The target is a FeoA family protein from an unclassified Clostridium.

Target sequence: MIPITFMEEGKRVKIKDIKIDDKFSKRINEMGISKGSLVEIIKNDGDYMILGVSGSRFAISKMMAQKILSE

Starting nanobody, numbered sequentially along the chain: QVQLQESGGGLVQAGGSLRLSCAVSGSFLKIIEAGWYRQAPGKQREFVASIVLGRYTSYRDSVKGRFTISRDNAKNTVYLQMNSLKPEDTAVYYCNAEVRIPSRGRGSYDYWGQGTQVTVSS

In silico complex, binder last:
């Protein structure tokens, strides 16, 4: 399993695991991301990422994105 | 050292408005992501709003259309404008910031304020 921060823009990845912490757990629920979710890497540059999830787009920091793991 | 100071909380009647401010003190830093979280007595802390690089905002569904997060990069200050307040918005509101400090090497660090009480009476 590797963090989605290593995935190229345009890739669609299936989430295998999410590292839990207090801040992240509530925010990830509002984004609709869980194990098995299909997430598109819209932008992967600098200090942040933009993810496509169920037709919506969300920006997160690289620190937060490192907690989202794919195959 | 980086410190976050919240202000702007208080008592307000339902339907009223408040603006929360969060000053991020420190020199030579970059705020990557900032946000507001809240915790009511006996409940778990919950996400309210976030802003990435001063541009990309996200909101808890129950506050969309009523709350607006913004920031002033020159002042390193994050704001939460809360309109049409409801009793269920009553909580301690915490500011959070993920900050990059070049003098401390690569990566970023997560900082929290002490919280400011918001009480909405009916």
């Amino acid at each position: 399993m590797i963090p989605i921060t290593f995935m190229e823009e345009g890739k669609r990845v299936k989430i295998k695991d999410i590292k839990i912490d207090d801040k992240f757990s509530k925010r990830i629920n509002e984004m609709g991301i869980s194990k098995g979710s299909l997430v598109e890497i819209i932008k992967n540059d600098g200090d942040y990422m933009i993810l496509g999830v169920s037709g919506s787009r969300f920006a997160i920091s690289k620190m937060m994105a490192q907690k989202i793991l794919s195959e | 050292q980086v410190q976050l100071q919240e202000s702007g909380g208080g008592l307000v009647q339902a339907g009223g408005s408040l603006r929360l401010s969060c000053a991020v003190s420190g020199s030579f830093l970059k705020i990557i992501e900032a946000g507001w979280y809240r915790q009511a007595p006996g409940k778990q802390r919950e996400f309210v709003a976030s802003i990435v690089l001063g541009r990309y905002t996200s909101y808890r569904d129950s506050v969309k259309g009523r709350f607006t997060i913004s920031r002033d990069n020159a002042k390193n200050t994050v704001y939460l404008q809360m309109n049409s307040l409801k009793p269920e918005d009553t909580a301690v509101y915490y500011c959070n910031a993920e900050v990059r400090i070049p003098s401390r090497g690569r990566g970023s660090y997560d900082y929290w304020g002490q919280g400011t009480q918001v009480t909405v009476s009916s």

All structures and binding effects here are computer predictions, not measurements.

In round 1, what do L53F and N96W do? The binder's L53 rests against target Y48, while its N96 lies along target K23 and hydrogen-bonds to it.

Prediction: The effect is negative, and no reliable complex emerges. The larger aromatic side chains may crowd the interface. The starting design remains the template, the best design so far, on which each round builds.

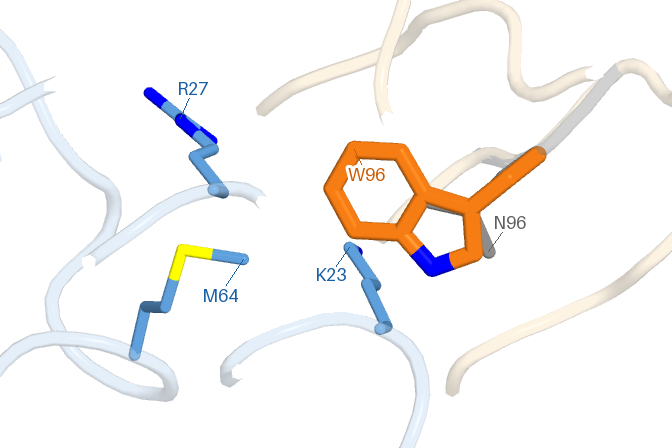
N96W overlaid on the earlier pose near target K23, R27 and M64, with the old side chain gray, the new one orange and target residues blue. The close-ups each come from a single predicted structure, whose polar contacts are dashed; some don't hold up in repeat predictions, and the text doesn't count them.

Round 2 combines S50K, N96F and R100T. What happens on replacing residues that, respectively, hydrogen-bond to target R27, hydrogen-bond to target K23 and form a salt bridge with target D47?

Prediction: Negative, with the binder's placement uncertain. Plausibly, lysine repels target R27, while the other substitutions give up polar partners.

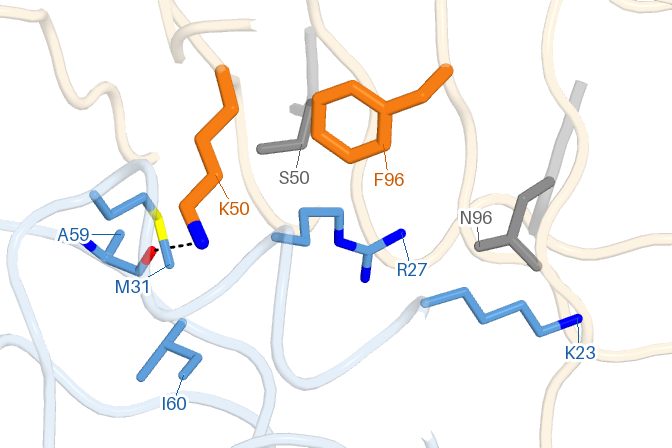
S50K and N96F with target K23, R27, M31, A59 and I60.

How do I32K and E33D fare in round 3? In CDR1, I32 touches target D47, and E33 both pairs with target R27 and hydrogen-bonds to the side chain and backbone of target S61.

Prediction: The pair has a strongly negative effect and yields no dependable structure. Aspartate keeps the charge but may be too short to serve both partners, though I32K could also contribute.

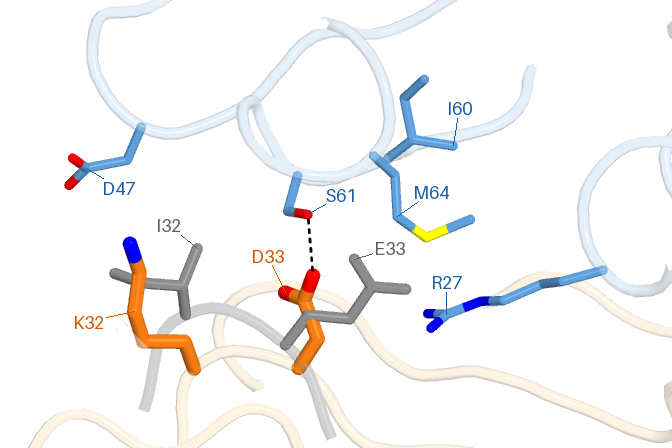
E33D and I32K with target R27, D47, I60, S61 and M64.

Round 4 brings E33A, S58D and D110N. E33 links target R27 and S61, S58 grazes target F58, and D110 forms a salt bridge with target K23. What comes of redistributing these charges?

Prediction: A large negative effect. The binding mode is unresolved, but removing acidic partners of the target's basic residues is a likely cause.

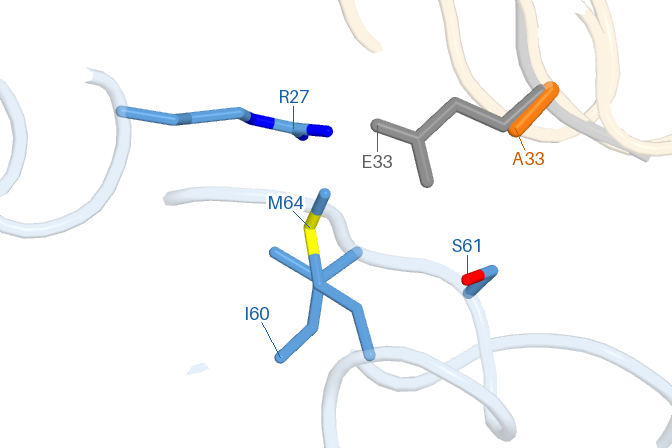
E33A overlaid on the earlier pose, with target R27, I60, S61 and M64.

What about L53F, S58M and N96M in round 5? L53 leans on target Y48, S58 lightly brushes target F58, and N96 hydrogen-bonds to target K23.

Prediction: The effect is strongly negative, leaving no trustworthy contacts to inspect. Methionine is a poor replacement for an amide's hydrogen bond, and the added bulk at all three sites may be hard to fit.

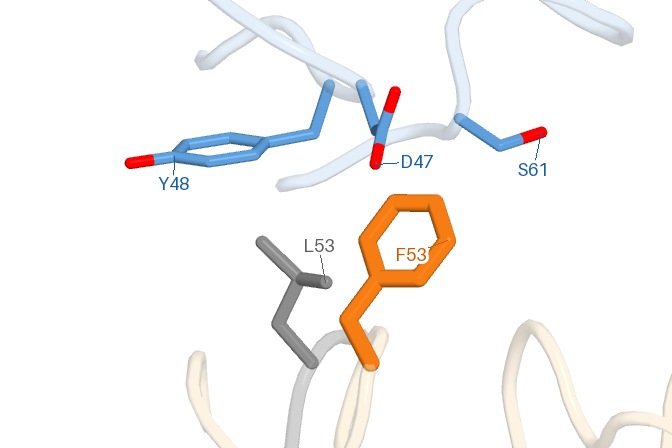
L53F with target D47, Y48 and S61.

Round 6 tries Y56N and N96L. In CDR2, Y56 lies against target Y48, I50 and A59 and hydrogen-bonds to that Y48, while N96 engages target K23. How does the design respond?

Prediction: The result is negative, and the binder cannot be placed with confidence. Asparagine probably covers the hydrophobic patch less well than a ring, and leucine's side chain cannot accept a hydrogen bond.

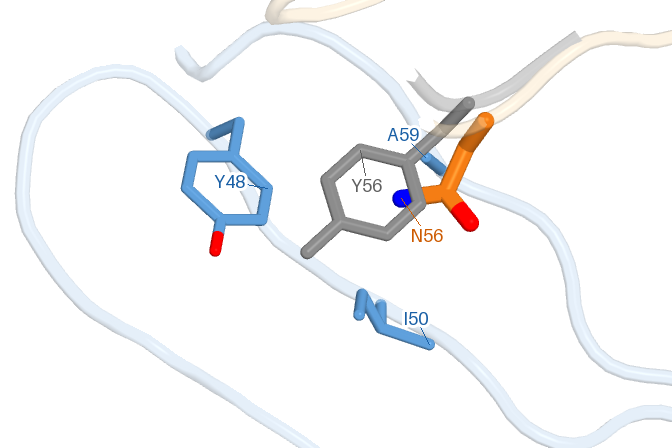
Y56N overlaid on the earlier pose, with target Y48, I50 and A59.

In round 7, what does N96Q do alone? It lengthens by one carbon the amide side chain that hydrogen-bonds to target K23.

Prediction: The effect is positive, and this variant becomes the template. The binder shifts, and Q96 now rests on target R27. Framework Y37 gains contact with target R27 and E30, and binder R45 pairs with that E30. Meanwhile, K30 and I32 leave target D47, and E33 loses its bond to the backbone of target S61. The gain may come from the overall rearrangement more than from the glutamine's own contact.

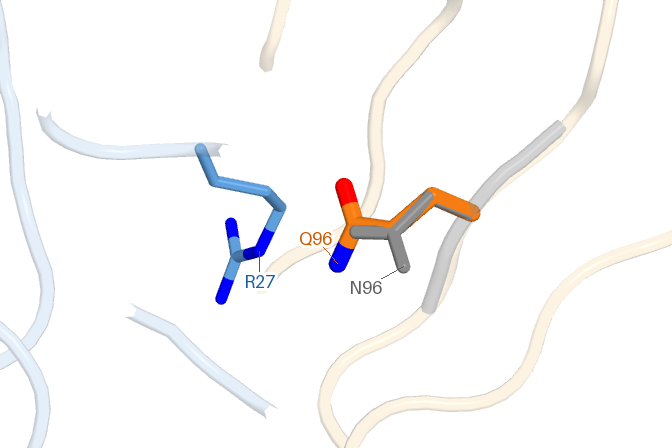
N96Q beside target R27, with the old binder overlaid on the new pose.

Round 8 makes A34V. What follows from enlarging a CDR1 residue that has no consistent contact with the target?

Prediction: A strongly negative effect, with no well-defined complex. Contacts do not explain it. Valine might disturb the packing beside the binder's E33 in this template.

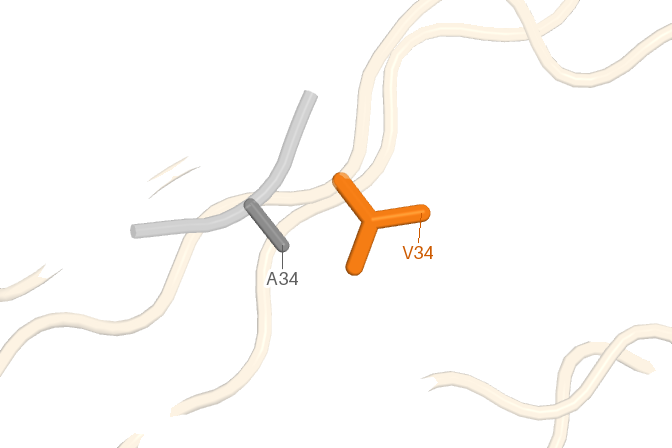
A34V, with no target residue near enough to draw.

And F28G in round 9? F28, also in CDR1, makes no lasting contact with the target, and glycine removes its side chain entirely.

Prediction: The effect is about neutral, so the template keeps F28. Glycine does not engage the target either, suggesting that the ring contributes little to this interface.

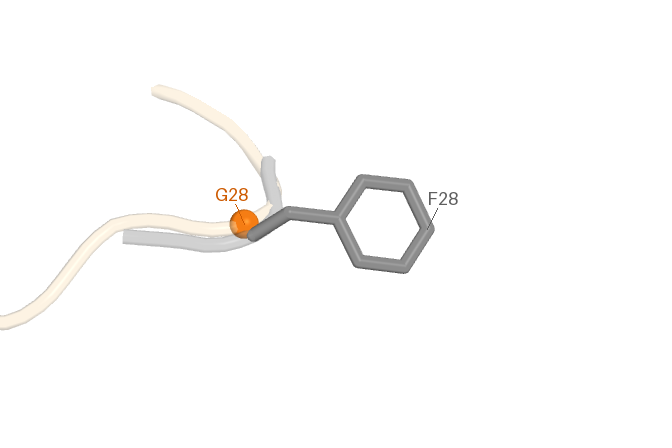
F28G, with no target residue within drawing range.

Round 10 joins V52I, Q96N and S108D. V52 sits against target A59 and I60, Q96 rests on target R27, and S108 skims target K23, F24 and M63. What is their combined effect?

Prediction: Strongly positive, and all three enter the template. The binder shifts again. I52 reaches target Y48 as well as A59 and I60, the restored N96 hydrogen-bonds to target K23, and D108 just brushes target K62 and M63. K30 and I32 return to target D47, and E33 gains a hydrogen bond to target S61, while framework contacts with target E30 and M31 are lost.

Isoleucine's extra carbon may fill out the hydrophobic contact, and aspartate may suit the nearby lysine. Since position 96 is back where it began, V52I and S108D account for the advance over the start, but their shares cannot be separated.

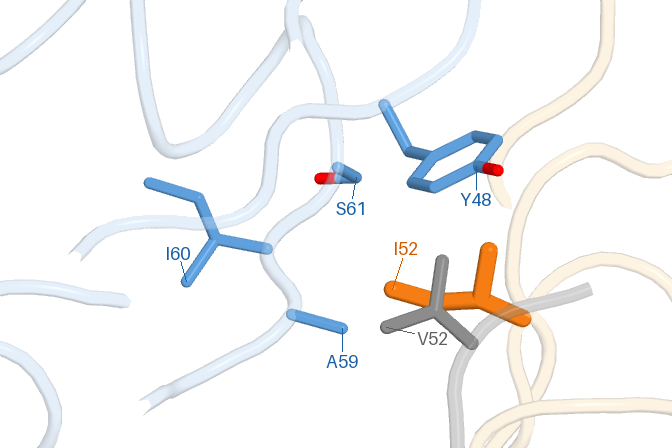
V52I with target Y48, A59, I60 and S61.

In round 11, how do A34V and G54D perform together? Neither A34 nor G54 has a stable contact with the target.

Prediction: Their effect is positive, and both are carried forward. Neither new residue holds a target contact, although N96 now also lies against target K23. That hardly explains the gain. A34V alone is strongly negative in round 8, so either the changed template accommodates it or G54D compensates.

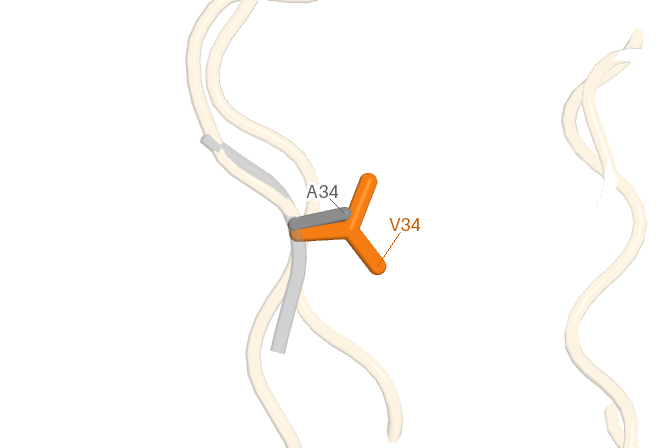
A34V, with no target residue close enough to appear.

Round 12 tests Y56F. The tyrosine hydrogen-bonds to target Y48 and covers target Y48, I50 and A59. What happens without its hydroxyl?

Prediction: The effect is essentially neutral, and Y56 stays. Phenylalanine loses the hydrogen bond but covers the same residues, which suggests that the ring does most of the work.

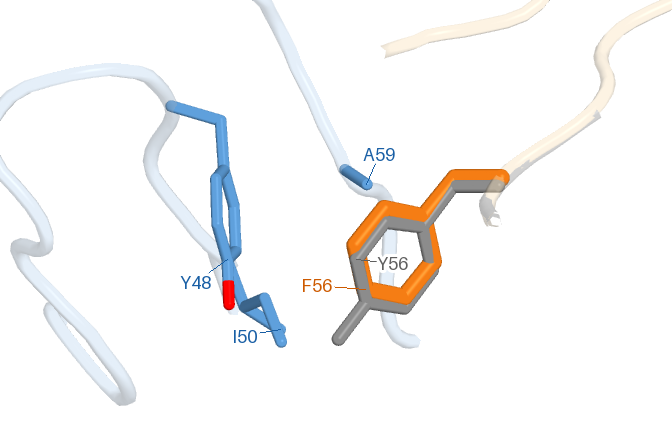
Y56F with target Y48, I50 and A59.

What do I52W and D110E bring in round 13? I52 nestles against target Y48, A59 and I60, while D110 pairs with target K23 and touches target M63.

Prediction: A large negative effect, with no credible binding arrangement. Tryptophan may overfill a space that takes valine or isoleucine, and the longer acid may misalign the salt bridge.

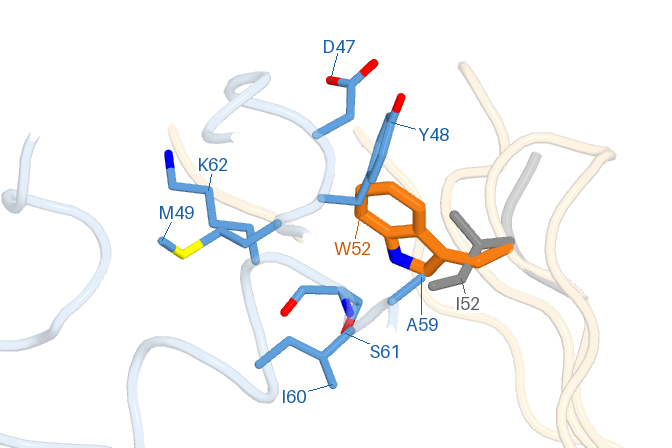
I52W overlaid on the earlier pose, with target D47, Y48, M49, A59, I60, S61 and K62.

Round 14 makes I32L, E33D and D108S. I32 touches target D47, E33 bonds to target R27 and S61, and D108 sits at the fringe of target K62 and M63. Which way does this set go?

Prediction: The effect is strongly negative. L32 still touches target D47, and S108 grazes target M63. D33 keeps the salt bridge to target R27 and contact with S61, but loses the hydrogen bond. Elsewhere, I52 parts from target Y48, E98 from target K23, and R100 from the backbone of target G46, although Y37 gains contact with target R27 and R60 pairs with target E30. As in round 3, a shorter acid at position 33 is a plausible cause, but neither round isolates it.

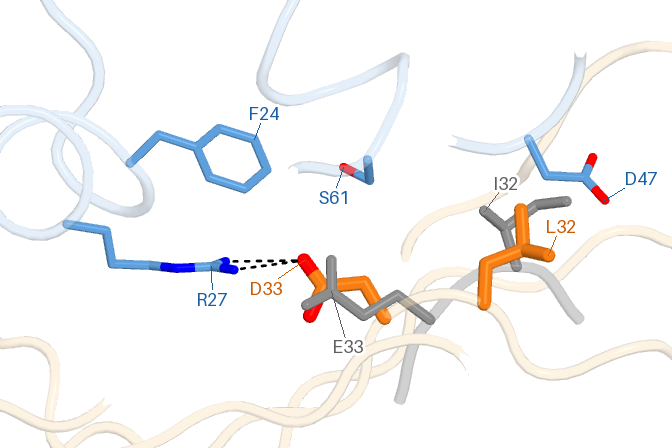
E33D and I32L with target F24, R27, D47 and S61.

In round 15, what is the effect of I32Y, S58W and D108F? I32 lies against target D47, S58 only skims target R27, and D108 makes glancing contact with target K62 and M63.

Prediction: It is strongly negative, and the complex is too uncertain to interpret. The three rings may demand more room than these sites offer, since a light contact need not imply an empty pocket.

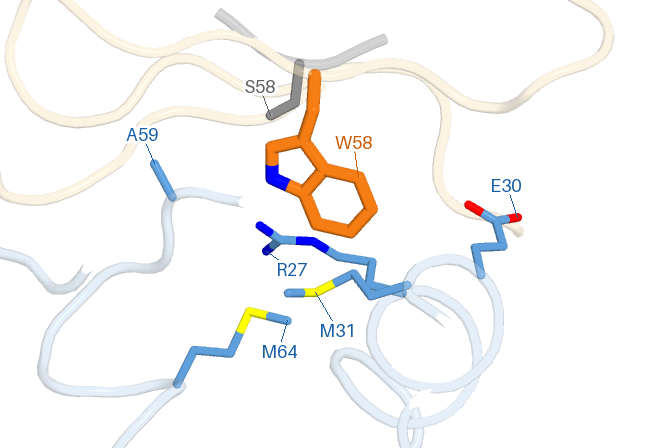
S58W with target R27, E30, M31, A59 and M64.

Round 16 pairs S50G with N96Y. S50 hydrogen-bonds to target R27, and N96 both bonds to and rests on target K23. What results from shrinking one and enlarging the other?

Prediction: A strongly negative effect follows, without a settled placement. Glycine removes the hydroxyl that meets the arginine, and tyrosine may fit poorly where an amide sits in the template.

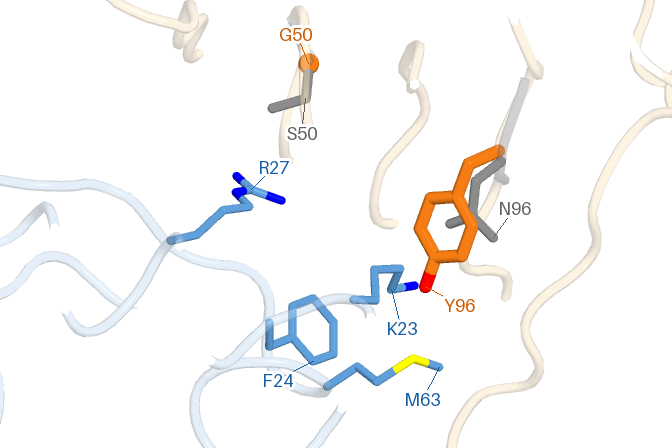
N96Y and S50G overlaid on the earlier pose, with target K23, F24, R27 and M63.

How do R55L and R100T play out in round 17? R55 scarcely reaches target Y48. R100 forms a salt bridge with target D47 and bonds to the backbone of target G46, but also lies near the like-charged target K62.

Prediction: On balance, negative. L55 has no regular contact, T100 merely grazes target D47, and N96 no longer rests on target K23. Losing the bonds of R100 probably outweighs any relief from repulsion, though R55L may share the cost.

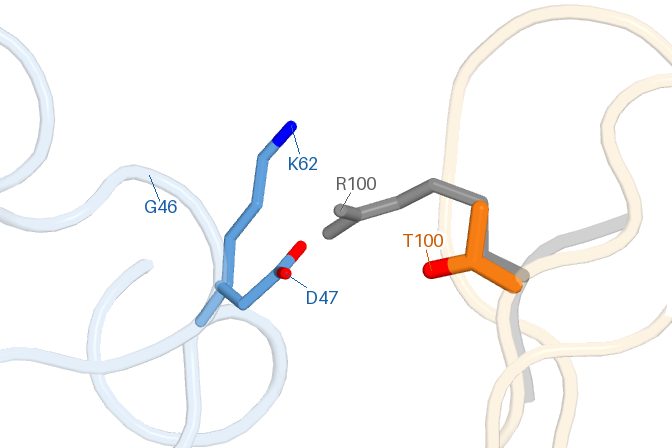
R100T with target G46, D47 and K62.

Round 18 introduces E33W alone. What happens when a large aromatic residue replaces the acid that joins target R27 and S61?

Prediction: The effect is large and negative. In a shifted pose, W33 lies on target R27 and M31 and hydrogen-bonds to the backbone of target A59. Y37 trades target K23 for contacts with target R27 and E30, while K30 and I32 lose target D47. The new packing apparently cannot replace glutamate's salt bridge and hydrogen bond.

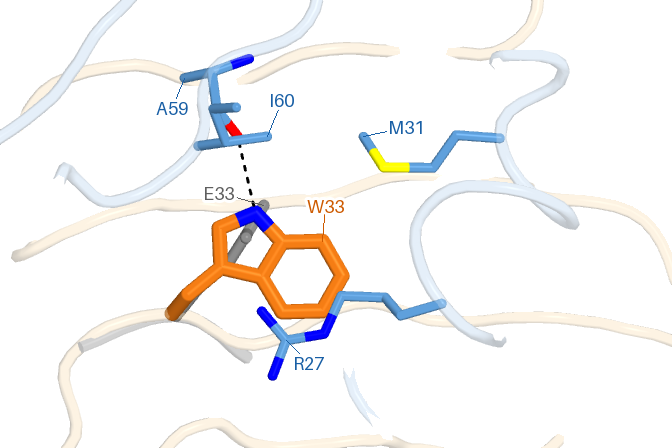
E33W with target R27, M31, A59 and I60, the old binder overlaid on the new pose.

The best design is the template from round 11, which carries A34V, V52I, G54D and S108D. Relative to the start, the predicted effect is strongly positive, and the interface is modelled with confidence.

Its sequence: QVQLQESGGGLVQAGGSLRLSCAVSGSFLKIIEVGWYRQAPGKQREFVASIILDRYTSYRDSVKGRFTISRDNAKNTVYLQMNSLKPEDTAVYYCNAEVRIPSRGRGDYDYWGQGTQVTVSS

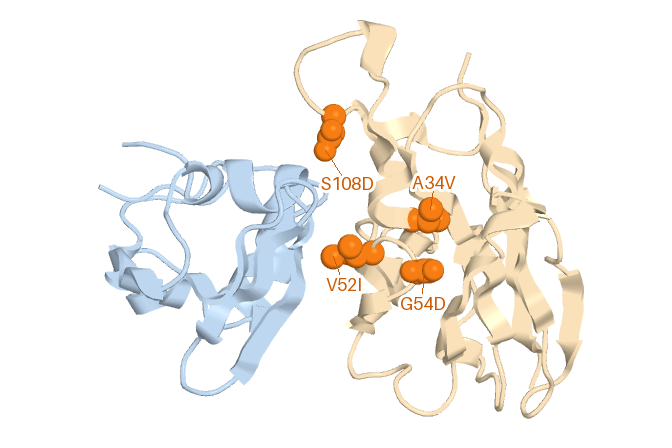
The whole final complex, with the target pale blue, the binder pale orange and side chains that differ from the start as orange spheres.

The predictions favor a binder that meets target K23 and R27 with acidic and polar side chains of suitable length. Glutamate at binder position 33 spans target R27 and S61, while S50 and Y37 add hydrogen bonds to that arginine. N96, E98 and D110 engage target K23, with Y37 and W112 packed alongside. Position 96 appears to suit an amide, with glutamine accompanying a different pose. Target D47 takes basic partners, the binder's K30 and R100.

On the hydrophobic patch around target Y48, I50, A59 and I60, the predictions favor medium aliphatic residues at binder positions 52 and 53 and an aromatic ring at 56, with the hydroxyl optional. V34, D54 and D108 belong to favorable combinations, but their individual roles are unresolved. The predictions argue against tryptophan at 33, and against combinations that shorten or remove that acid, drop R100, make 96 hydrophobic or aromatic, or put bulky rings at 32, 52, 53, 58 or 108.